User: What surface does this nanobody cover on its target, a C-type lectin domain-containing protein from the mussel Mytilus?

Target: MKYLILLPILCASCLPSEQLKRFVGSSDAGKTDPMLWMIINQLQASQTKITNLEHKVETKMSKLGEKLEAKISDLRDKDDKLNKKITDMEKKQMDNLGKQLSNFETKMRENSGKITDLKTDINLIKKYMKKNCNTGWKRFNNHCYMFRYDRLTWHQAKHECENNKAYLVKIETSAENRWISNEINFRARSSHGQIWIGLNDLVREGHFTWVGDNSSVGFSNWLSGEPNNHNGGEDCGAIQTNGRSTWNDNSCSHKTGYICEKHW

Starting nanobody: EVQLVESGGGLVQTGDSLRLSCAASGSISSNDIMAWFRQAPGKQRELVARVLDPDDTYYADFAKVRFTISRDTAKQTVYLQMSSLRPEDTAVYYCAVNLSSKDYWGQGTQVTVSS

Computed backbone of the complex, before any changes:
């Protein structure tokens, strides 16, 4: 709303009242026109109304100005409070991230130490796994094997393995059986036929166990129809040298080659 | 000390023949067994054939009909004659000898049979 900037002009309108009095009353022979005085009175009444209205508007404008200044002050206070809240939140967030980062760095350092320890352990295990068996012994996985072709009974072969801190071989997997078969087919002469392994039924007829630990047969590779118990008395297990990886039972008194096994 | 050097490998087609040779440097007795092994990628090394003398040989089942092992003791050389080659014969072929308690192996020769 525009102010009554015309207030000085309304005061200047009072001058026409003064000018009209001079103009009207100066030269007439004692008579004043009643019509002219009535017009002057109406103009003065209008000026009074204008002056009152100007005062009313000025008062309302002043009150509005005070209201606006109070509202601006309140908005400034709210803005300052929000800015402080934002700064406080940013500080709290930075501190929390700093703590989380520090905790993460600590955990990373701990894990790095564990990884280094594991690498050391793996290298020691690799060094152990690369360790060769003694001269005359062949390695397969975690065991050392001695292949002998001097002809002994099963019990004599068992004794020879024990004298070398070993036992007659226990064949636990198809991979082990295949490896052993390849080794004996490479080294055994055709005349050997079979090579003693740790299988026997000495404790319980028809129930074969491994001599080294008395365990039952898990993996088996018997020749079809074996063991057959055709040889009365003690029966002992042998692996074939005829290019087959199969096992046969035979009299423990037979003399042939043998295989010793020990932990690496 | 013995060194074994294989030769005669290469790329051939199905049905072709190859003759592998393995010459030994050093002292090998006529009583020492010589052999051929093979190893295909990702598989265990397997015996193909071995020979002591003409009357004492052994062949794996896959080799009995198609392969012949022979030995020239004077030249200290073992041969593997391979015929009717198949893609499954693709492998590195190794020569081997056992002297007392120690095995000696060649570096191997690649045989590749394409279809």
């Amino acid at each position: 709303m525009k102010y009554l900037i015309l207030l000085p002009i309304l005061c200047a309108s009072c001058l026409p009242s003064e000018q009209l009095k001079r103009f009207v009353g100066s030269s007439d022979a004692g008579k004043t026109d009643p019509m002219l005085w009535m017009i002057i009175n109406q103009l003065q009444a209008s000026q009074t109304k204008i002056t009152n209205l100007e005062h009313k508007v000025e008062t309302k404008m002043s009150k509005l100005g005070e209201k606006l200044e109070a509202k601006i002050s309140d908005l400034r206070d709210k803005d300052d409070k929000l800015n402080k809240k934002i700064t406080d939140m940013e500080k709290k967030q930075m501190d929390n991230l700093g703590k989380q980062l520090s905790n993460f760095e600590t955990k990373m350092r701990e894990n790095s130490g564990k990884i280094t320890d594991l690498k050391t352990d793996i290298n020691l295990i690799k060094k152990y796994m690369k360790k060769n068996c003694n001269t005359g012994w062949k390695r397969f996985n975690n065991h050392c094997y001695m292949f002998r072709y001097d002809r002994l009974t099963w019990h004599q072969a068992k004794h020879e393995c024990e004298n070398n801190k070993a036992y007659l071989v226990k064949i636990e997997t198809s991979a082990e059986n295949r490896w052993i078969s390849n080794e004996i087919n490479f080294r055994a002469r055709s005349s050997h036929g079979q090579i003693w392994i740790g299988l026997n039924d000495l404790v319980r007829e028809g129930h074969f166990t491994w001599v080294g630990d008395n365990s039952s047969v898990g993996f088996s590779n018997w020749l079809s129809g074996e063991p057959n118990n055709h040889n009365g008395g003690e029966d002992c297990g042998a692996i074939q040298t005829n290019g087959r990886s199969t096992w046969n039972d035979n009299s423990c008194s037979h003399k042939t080659g043998y295989i010793c096994e020990k932990h690496w | 000390e013995v060194q074994l050097v294989e030769s005669g490998g290469g790329l051939v087609q199905t049905g072709d023949s190859l003759r592998l040779s393995c010459a030994a440097s050093g002292s090998i007795s006529s009583n020492d067994i010589m052999a051929w092994f093979r190893q295909a990628p990702g598989k265990q090394r397997e015996l193909v054939a071995r020979v002591l003398d003409p009357d004492d040989t052994y062949y794996a089942d896959f080799a009995k009909v198609r392969f012949t092992i022979s030995r020239d003791t004077a030249k200290q050389t073992v041969y593997l004659q391979m015929s009717s080659l198949r893609p499954e014969d693709t492998a590195v072929y190794y020569c081997a000898v056992n002297l007392s308690s120690k095995d000696y192996w060649g570096q191997g020769t690649q045989v590749t049979v394409s279809s």

Reply: It covers a helix bearing target N185, F186 and R187, the adjoining R189 and S190, and nearby K138, N242 and G243. Numbering is sequential along each chain, without an antibody scheme. All structures and binding outcomes here are computed, and none is measured.

User: Is the nanobody's N98G variant expected to keep, gain or lose binding?

Reply: It is likely to gain binding. In CDR3, N98 rests against target F186, whereas glycine only grazes F186 and R187. The backbone of binder L99 gains a hydrogen bond to R187, so removing the side chain may let the loop settle more favorably. This variant becomes the incumbent, the design that further edits build on and are compared with.

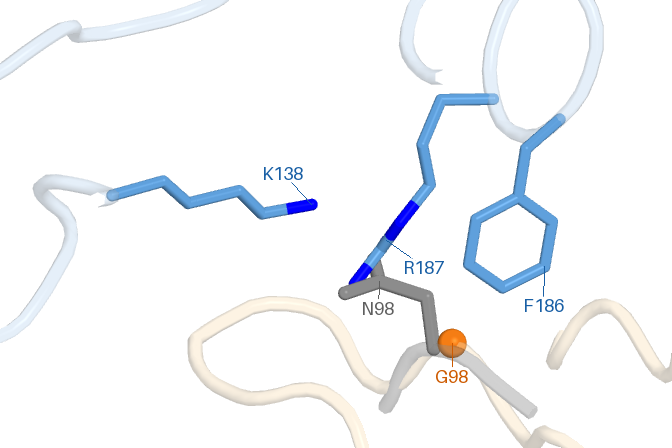
N98G near target K138, F186 and R187, with the old side chain gray, the new one orange and target residues blue. Throughout, dashed lines are the polar contacts of just the one model drawn; some don't hold up in repeat predictions, and the text doesn't count them.

User: Would I regret ordering L52A with S101D, binding-wise?

Reply: No, predicted binding improves. In CDR2, L52 only brushes target R189, while the smaller alanine nestles against it, and binder D53 gains a salt bridge to that arginine. Binder Q44 loses its hydrogen bond to target R178. CDR3 position 101 has no steady contact either way. Better access to R189 may explain the gain, though neither edit is isolated. Both join the incumbent.

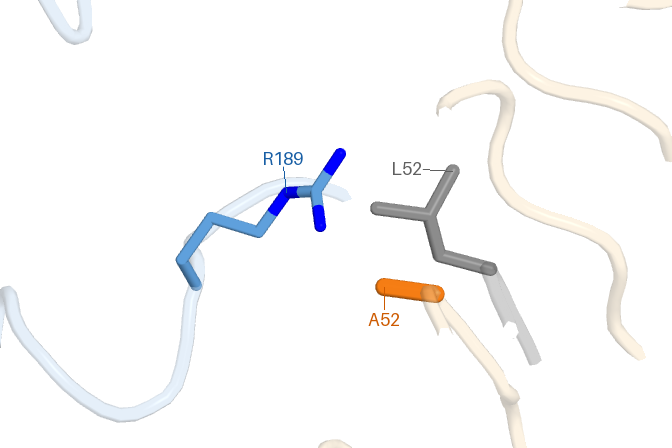
L52A beside target R189.

User: In short, what is the expected effect of Y58E with D103N?

Reply: They are expected to diminish binding greatly, and the model cannot place the variant reliably. In the incumbent, Y58 of CDR2 lies against target N185, N242 and G243. D103 of CDR3 forms salt bridges with target K138 and R187 and touches F186, though it sits near the like-charged E183. Glutamate removes the ring and asparagine removes the charge, and either loss could be responsible. The incumbent stays.

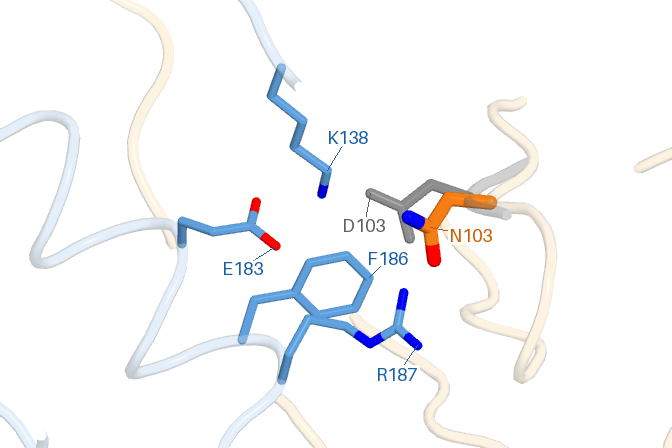
D103N laid onto the earlier design's pose, with target K138, E183, F186 and R187.

User: How should N31L rank against the incumbent?

Reply: About level, by prediction. This CDR1 residue hydrogen-bonds to target R189 through its backbone, and leucine does the same, which probably explains why the side chain matters little. N31 is kept.

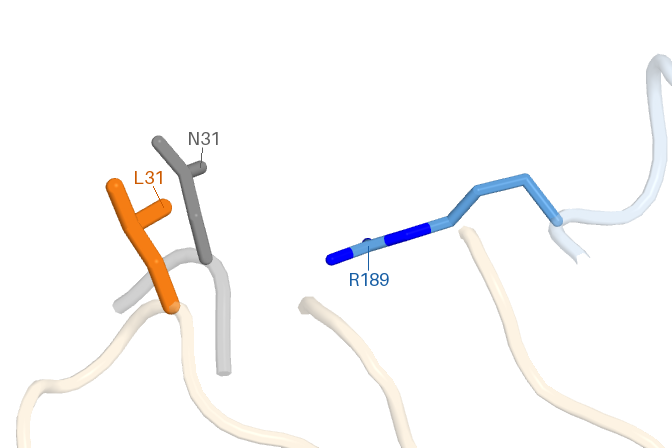
N31L beside target R189.

User: Give a verdict on D56N with A96F: tighter, looser or the same?

Reply: Much looser in the prediction, with no dependable placement. D56 in CDR2 sits against target S190, hydrogen-bonding to its side chain and backbone. Asparagine trades an accepting oxygen for a donor group, which could upset that arrangement. A96 in CDR3 just reaches target F186, where an added ring might collide. The effects cannot be separated, and neither edit is kept.

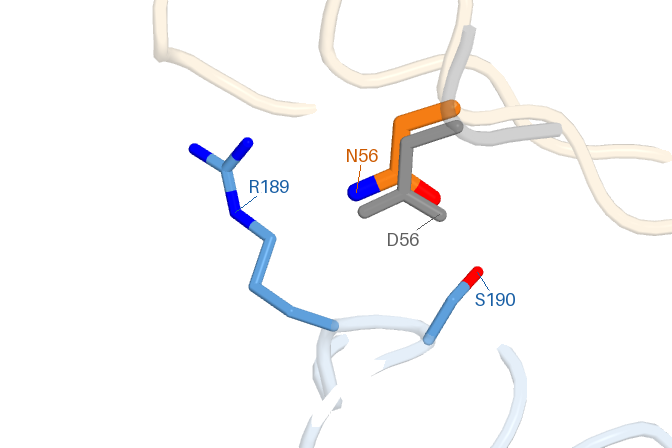
D56N laid onto the earlier design's pose, with target R189 and S190.

User: Describe the binding consequence of D56F with D103Y.

Reply: Decline, and a steep one as modelled, leaving no trustworthy pose. Phenylalanine's ring cannot reproduce D56's hydrogen bonds to target S190, and tyrosine cannot form D103's salt bridges with K138 and R187. Both add bulk at polar sites, but their shares of the loss are unknown. The aspartates stay.

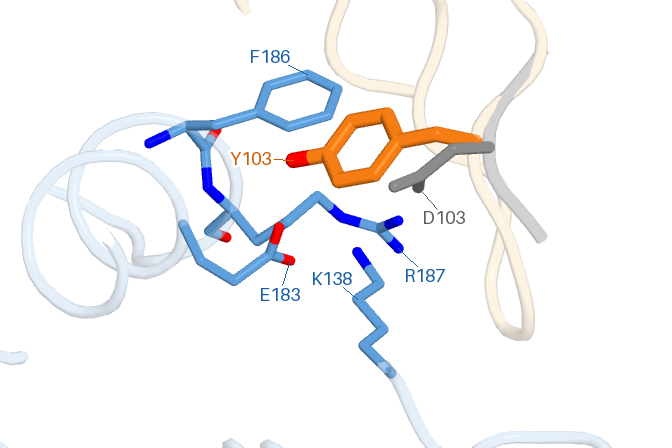
D103Y laid onto the earlier design's pose, with target K138, E183, F186 and R187.

User: Should A35Y with D103Q keep, gain or lose binding?

Reply: It is likely to lose a great deal, and its position on the target is uncertain. A35, at the end of CDR1, touches target F186, and tyrosine may not fit there. Glutamine again removes the charge facing K138 and R187. Each D103 replacement so far fares badly, but always alongside another edit, so its importance is an inference. The incumbent stands.

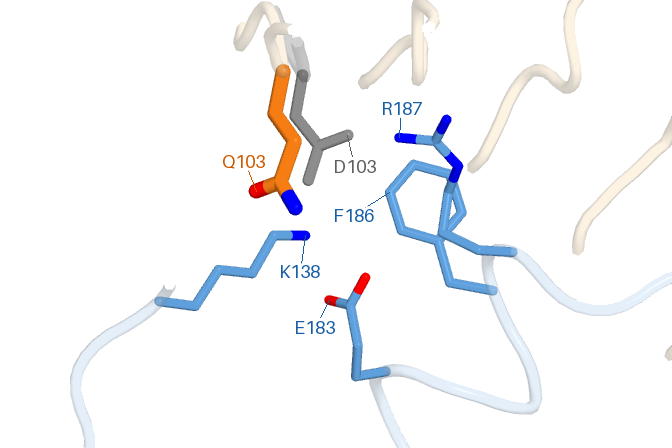
D103Q laid onto the earlier design's pose, with target K138, E183, F186 and R187.

User: Is A35K an order I'd regret?

Reply: Probably, since predicted binding gets far worse and no convincing complex emerges. This lone edit shows that position 35 is sensitive. Alanine offers target F186 a compact nonpolar surface, whereas lysine would presumably crowd the ring and bury a charge near R187. A35 stays.

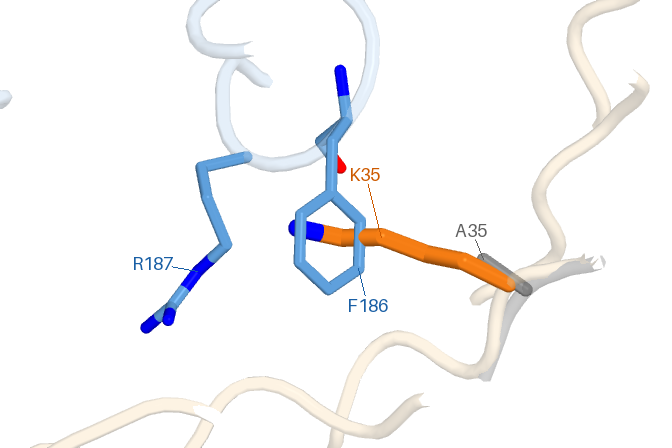
A35K laid onto the earlier design's pose, with target F186 and R187.

User: Briefly, what should G98Y with L99G do to binding?

Reply: Expect it to fall sharply, with the binding mode unresolved. In the incumbent, G98 skims target F186 and R187, and the L99 backbone hydrogen-bonds to R187. Tyrosine may overfill the space, while glycine at 99 could make that backbone too flexible. Either might disturb CDR3, and neither is carried forward.

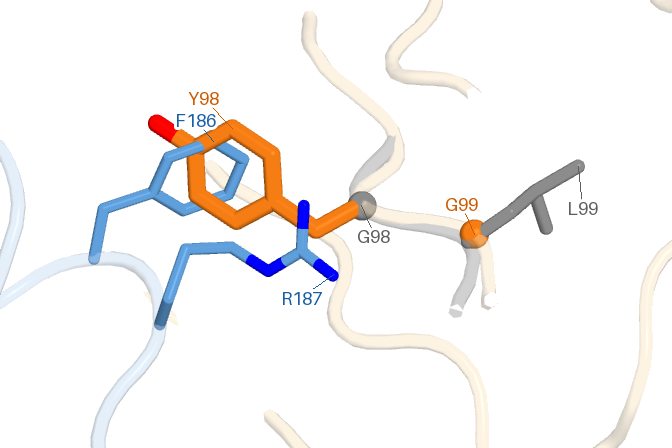
G98Y and L99G laid onto the earlier design's pose, with target F186 and R187.

User: Where does R50G with G98S rank?

Reply: Far below the incumbent in predicted binding, without a credible pose. R50 in CDR2 hydrogen-bonds to the backbone of target N185 and A188 and leans on F186. Arginine suits backbone carbonyls, and glycine has no side chain to reach them. Serine also puts a side chain back at 98, so the loss cannot be assigned to R50G alone. Both edits are dropped.

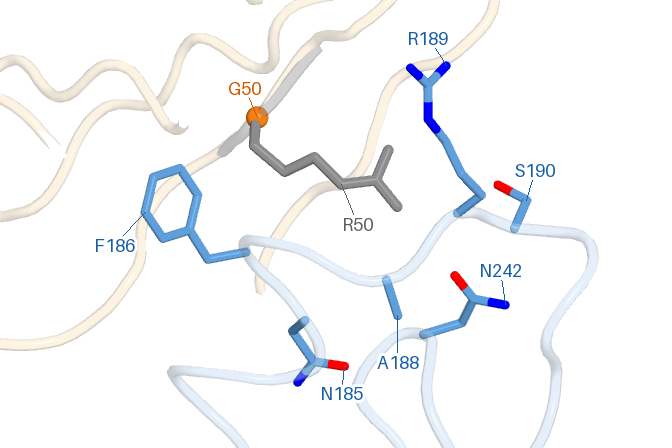
R50G laid onto the earlier design's pose, with target N185, F186, A188, R189, S190 and N242.

User: Is Y58F with S100V tighter, looser or the same?

Reply: About the same, as computed. Phenylalanine covers target N185, N242 and G243 as tyrosine does, suggesting that the ring matters more than the hydroxyl. At CDR3 position 100, serine and valine both make only glancing contact with R187. The incumbent is unchanged.

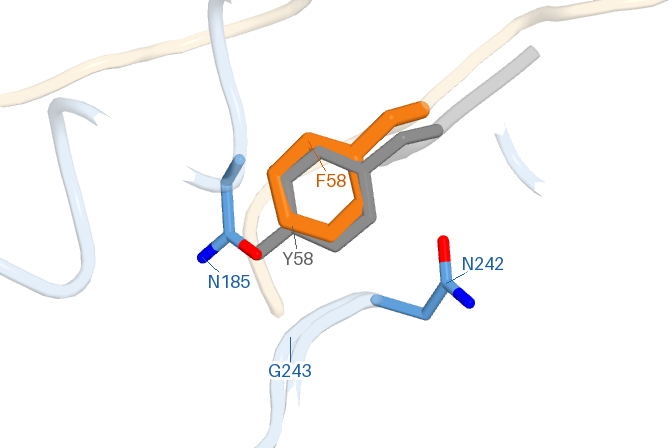
Y58F against target N185, N242 and G243.

User: What is the consequence of I33F with T57Y?

Reply: Improvement, according to the model. I33 in CDR1 contacts target F186 and R187, and phenylalanine extends that contact to R189. An aromatic face can suit both another ring and arginine's flat charged group. In CDR2, T57 has no steady contact, while tyrosine lightly touches S190.

The framework engages more too: binder Q44 hydrogen-bonds to target R178 and the A175 backbone, and binder L47 meets N182. Meanwhile, R189 loses its contact with binder A52 and its salt bridge with D53. With this much rearrangement, neither edit earns sole credit. Both enter the incumbent.

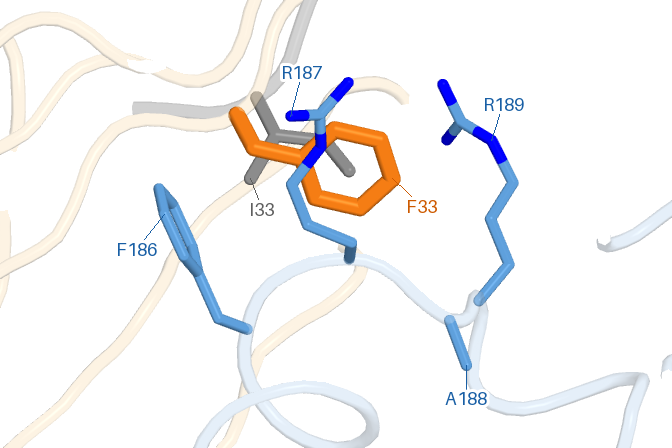
I33F beside target F186, R187, A188 and R189.

User: Is A35P expected to keep, gain or lose binding?

Reply: It is likely to lose binding heavily, with no reliable docked position. Proline is fairly small and nonpolar, but it restricts the backbone and lacks an amide hydrogen. It may distort the strand that holds alanine against target F186. A35 is retained.

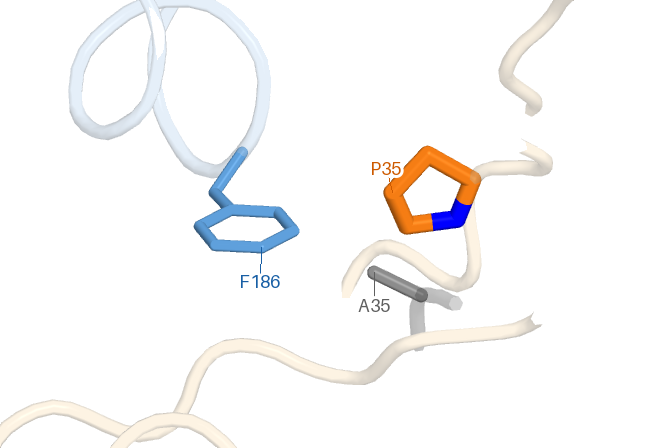
A35P laid onto the earlier design's pose, with target F186.

User: Would I regret ordering L99Q?

Reply: Not really, as predicted binding is essentially unchanged. Leucine and glutamine at this CDR3 position both merely brush target R187, so the side chain seems to contribute little to the interface. L99 stays.

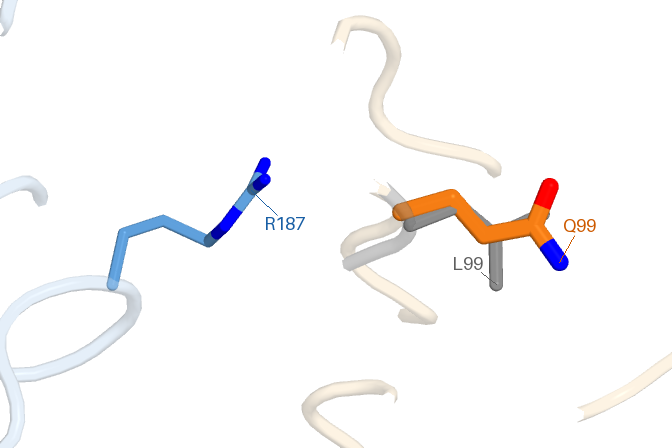
L99Q beside target R187.

User: Which design is best overall?

Reply: The one carrying I33F, L52A, T57Y, N98G and S101D. Its predicted binding is far better than the start's, and its interface is modelled with confidence.

Final nanobody: EVQLVESGGGLVQTGDSLRLSCAASGSISSNDFMAWFRQAPGKQRELVARVADPDDYYYADFAKVRFTISRDTAKQTVYLQMSSLRPEDTAVYYCAVGLSDKDYWGQGTQVTVSS

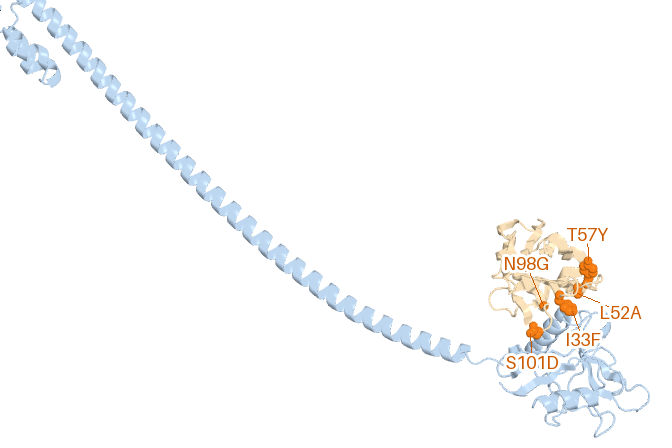
The whole final complex, with the target pale blue, the binder pale orange and side chains that differ from the start as orange spheres.

User: What does this target want from a binder?

Reply: The predictions favor a close, largely nonpolar enclosure for target F186, lined by binder F33, A35, F37, L47 and A96. They favor alanine at 35 and glycine at 98, and accommodate a ring at 33 that also reaches R187 and R189.

Around that core, they favor keeping arginine at 50 for the target backbone, aspartate at 56 for S190, aspartate at 103 for K138 and R187, and an aromatic ring at 58 over N185, N242 and G243, although the evidence comes from paired edits. Framework Q44, R45 and L47 add hydrogen bonds along the helix. Positions 31, 99 and 100 tolerate leucine, glutamine and valine, respectively.

The predictions argue against lysine or proline at 35 and, less conclusively, against crowding F186 with large rings at 35, 96 or 98 or removing the polar anchors around it.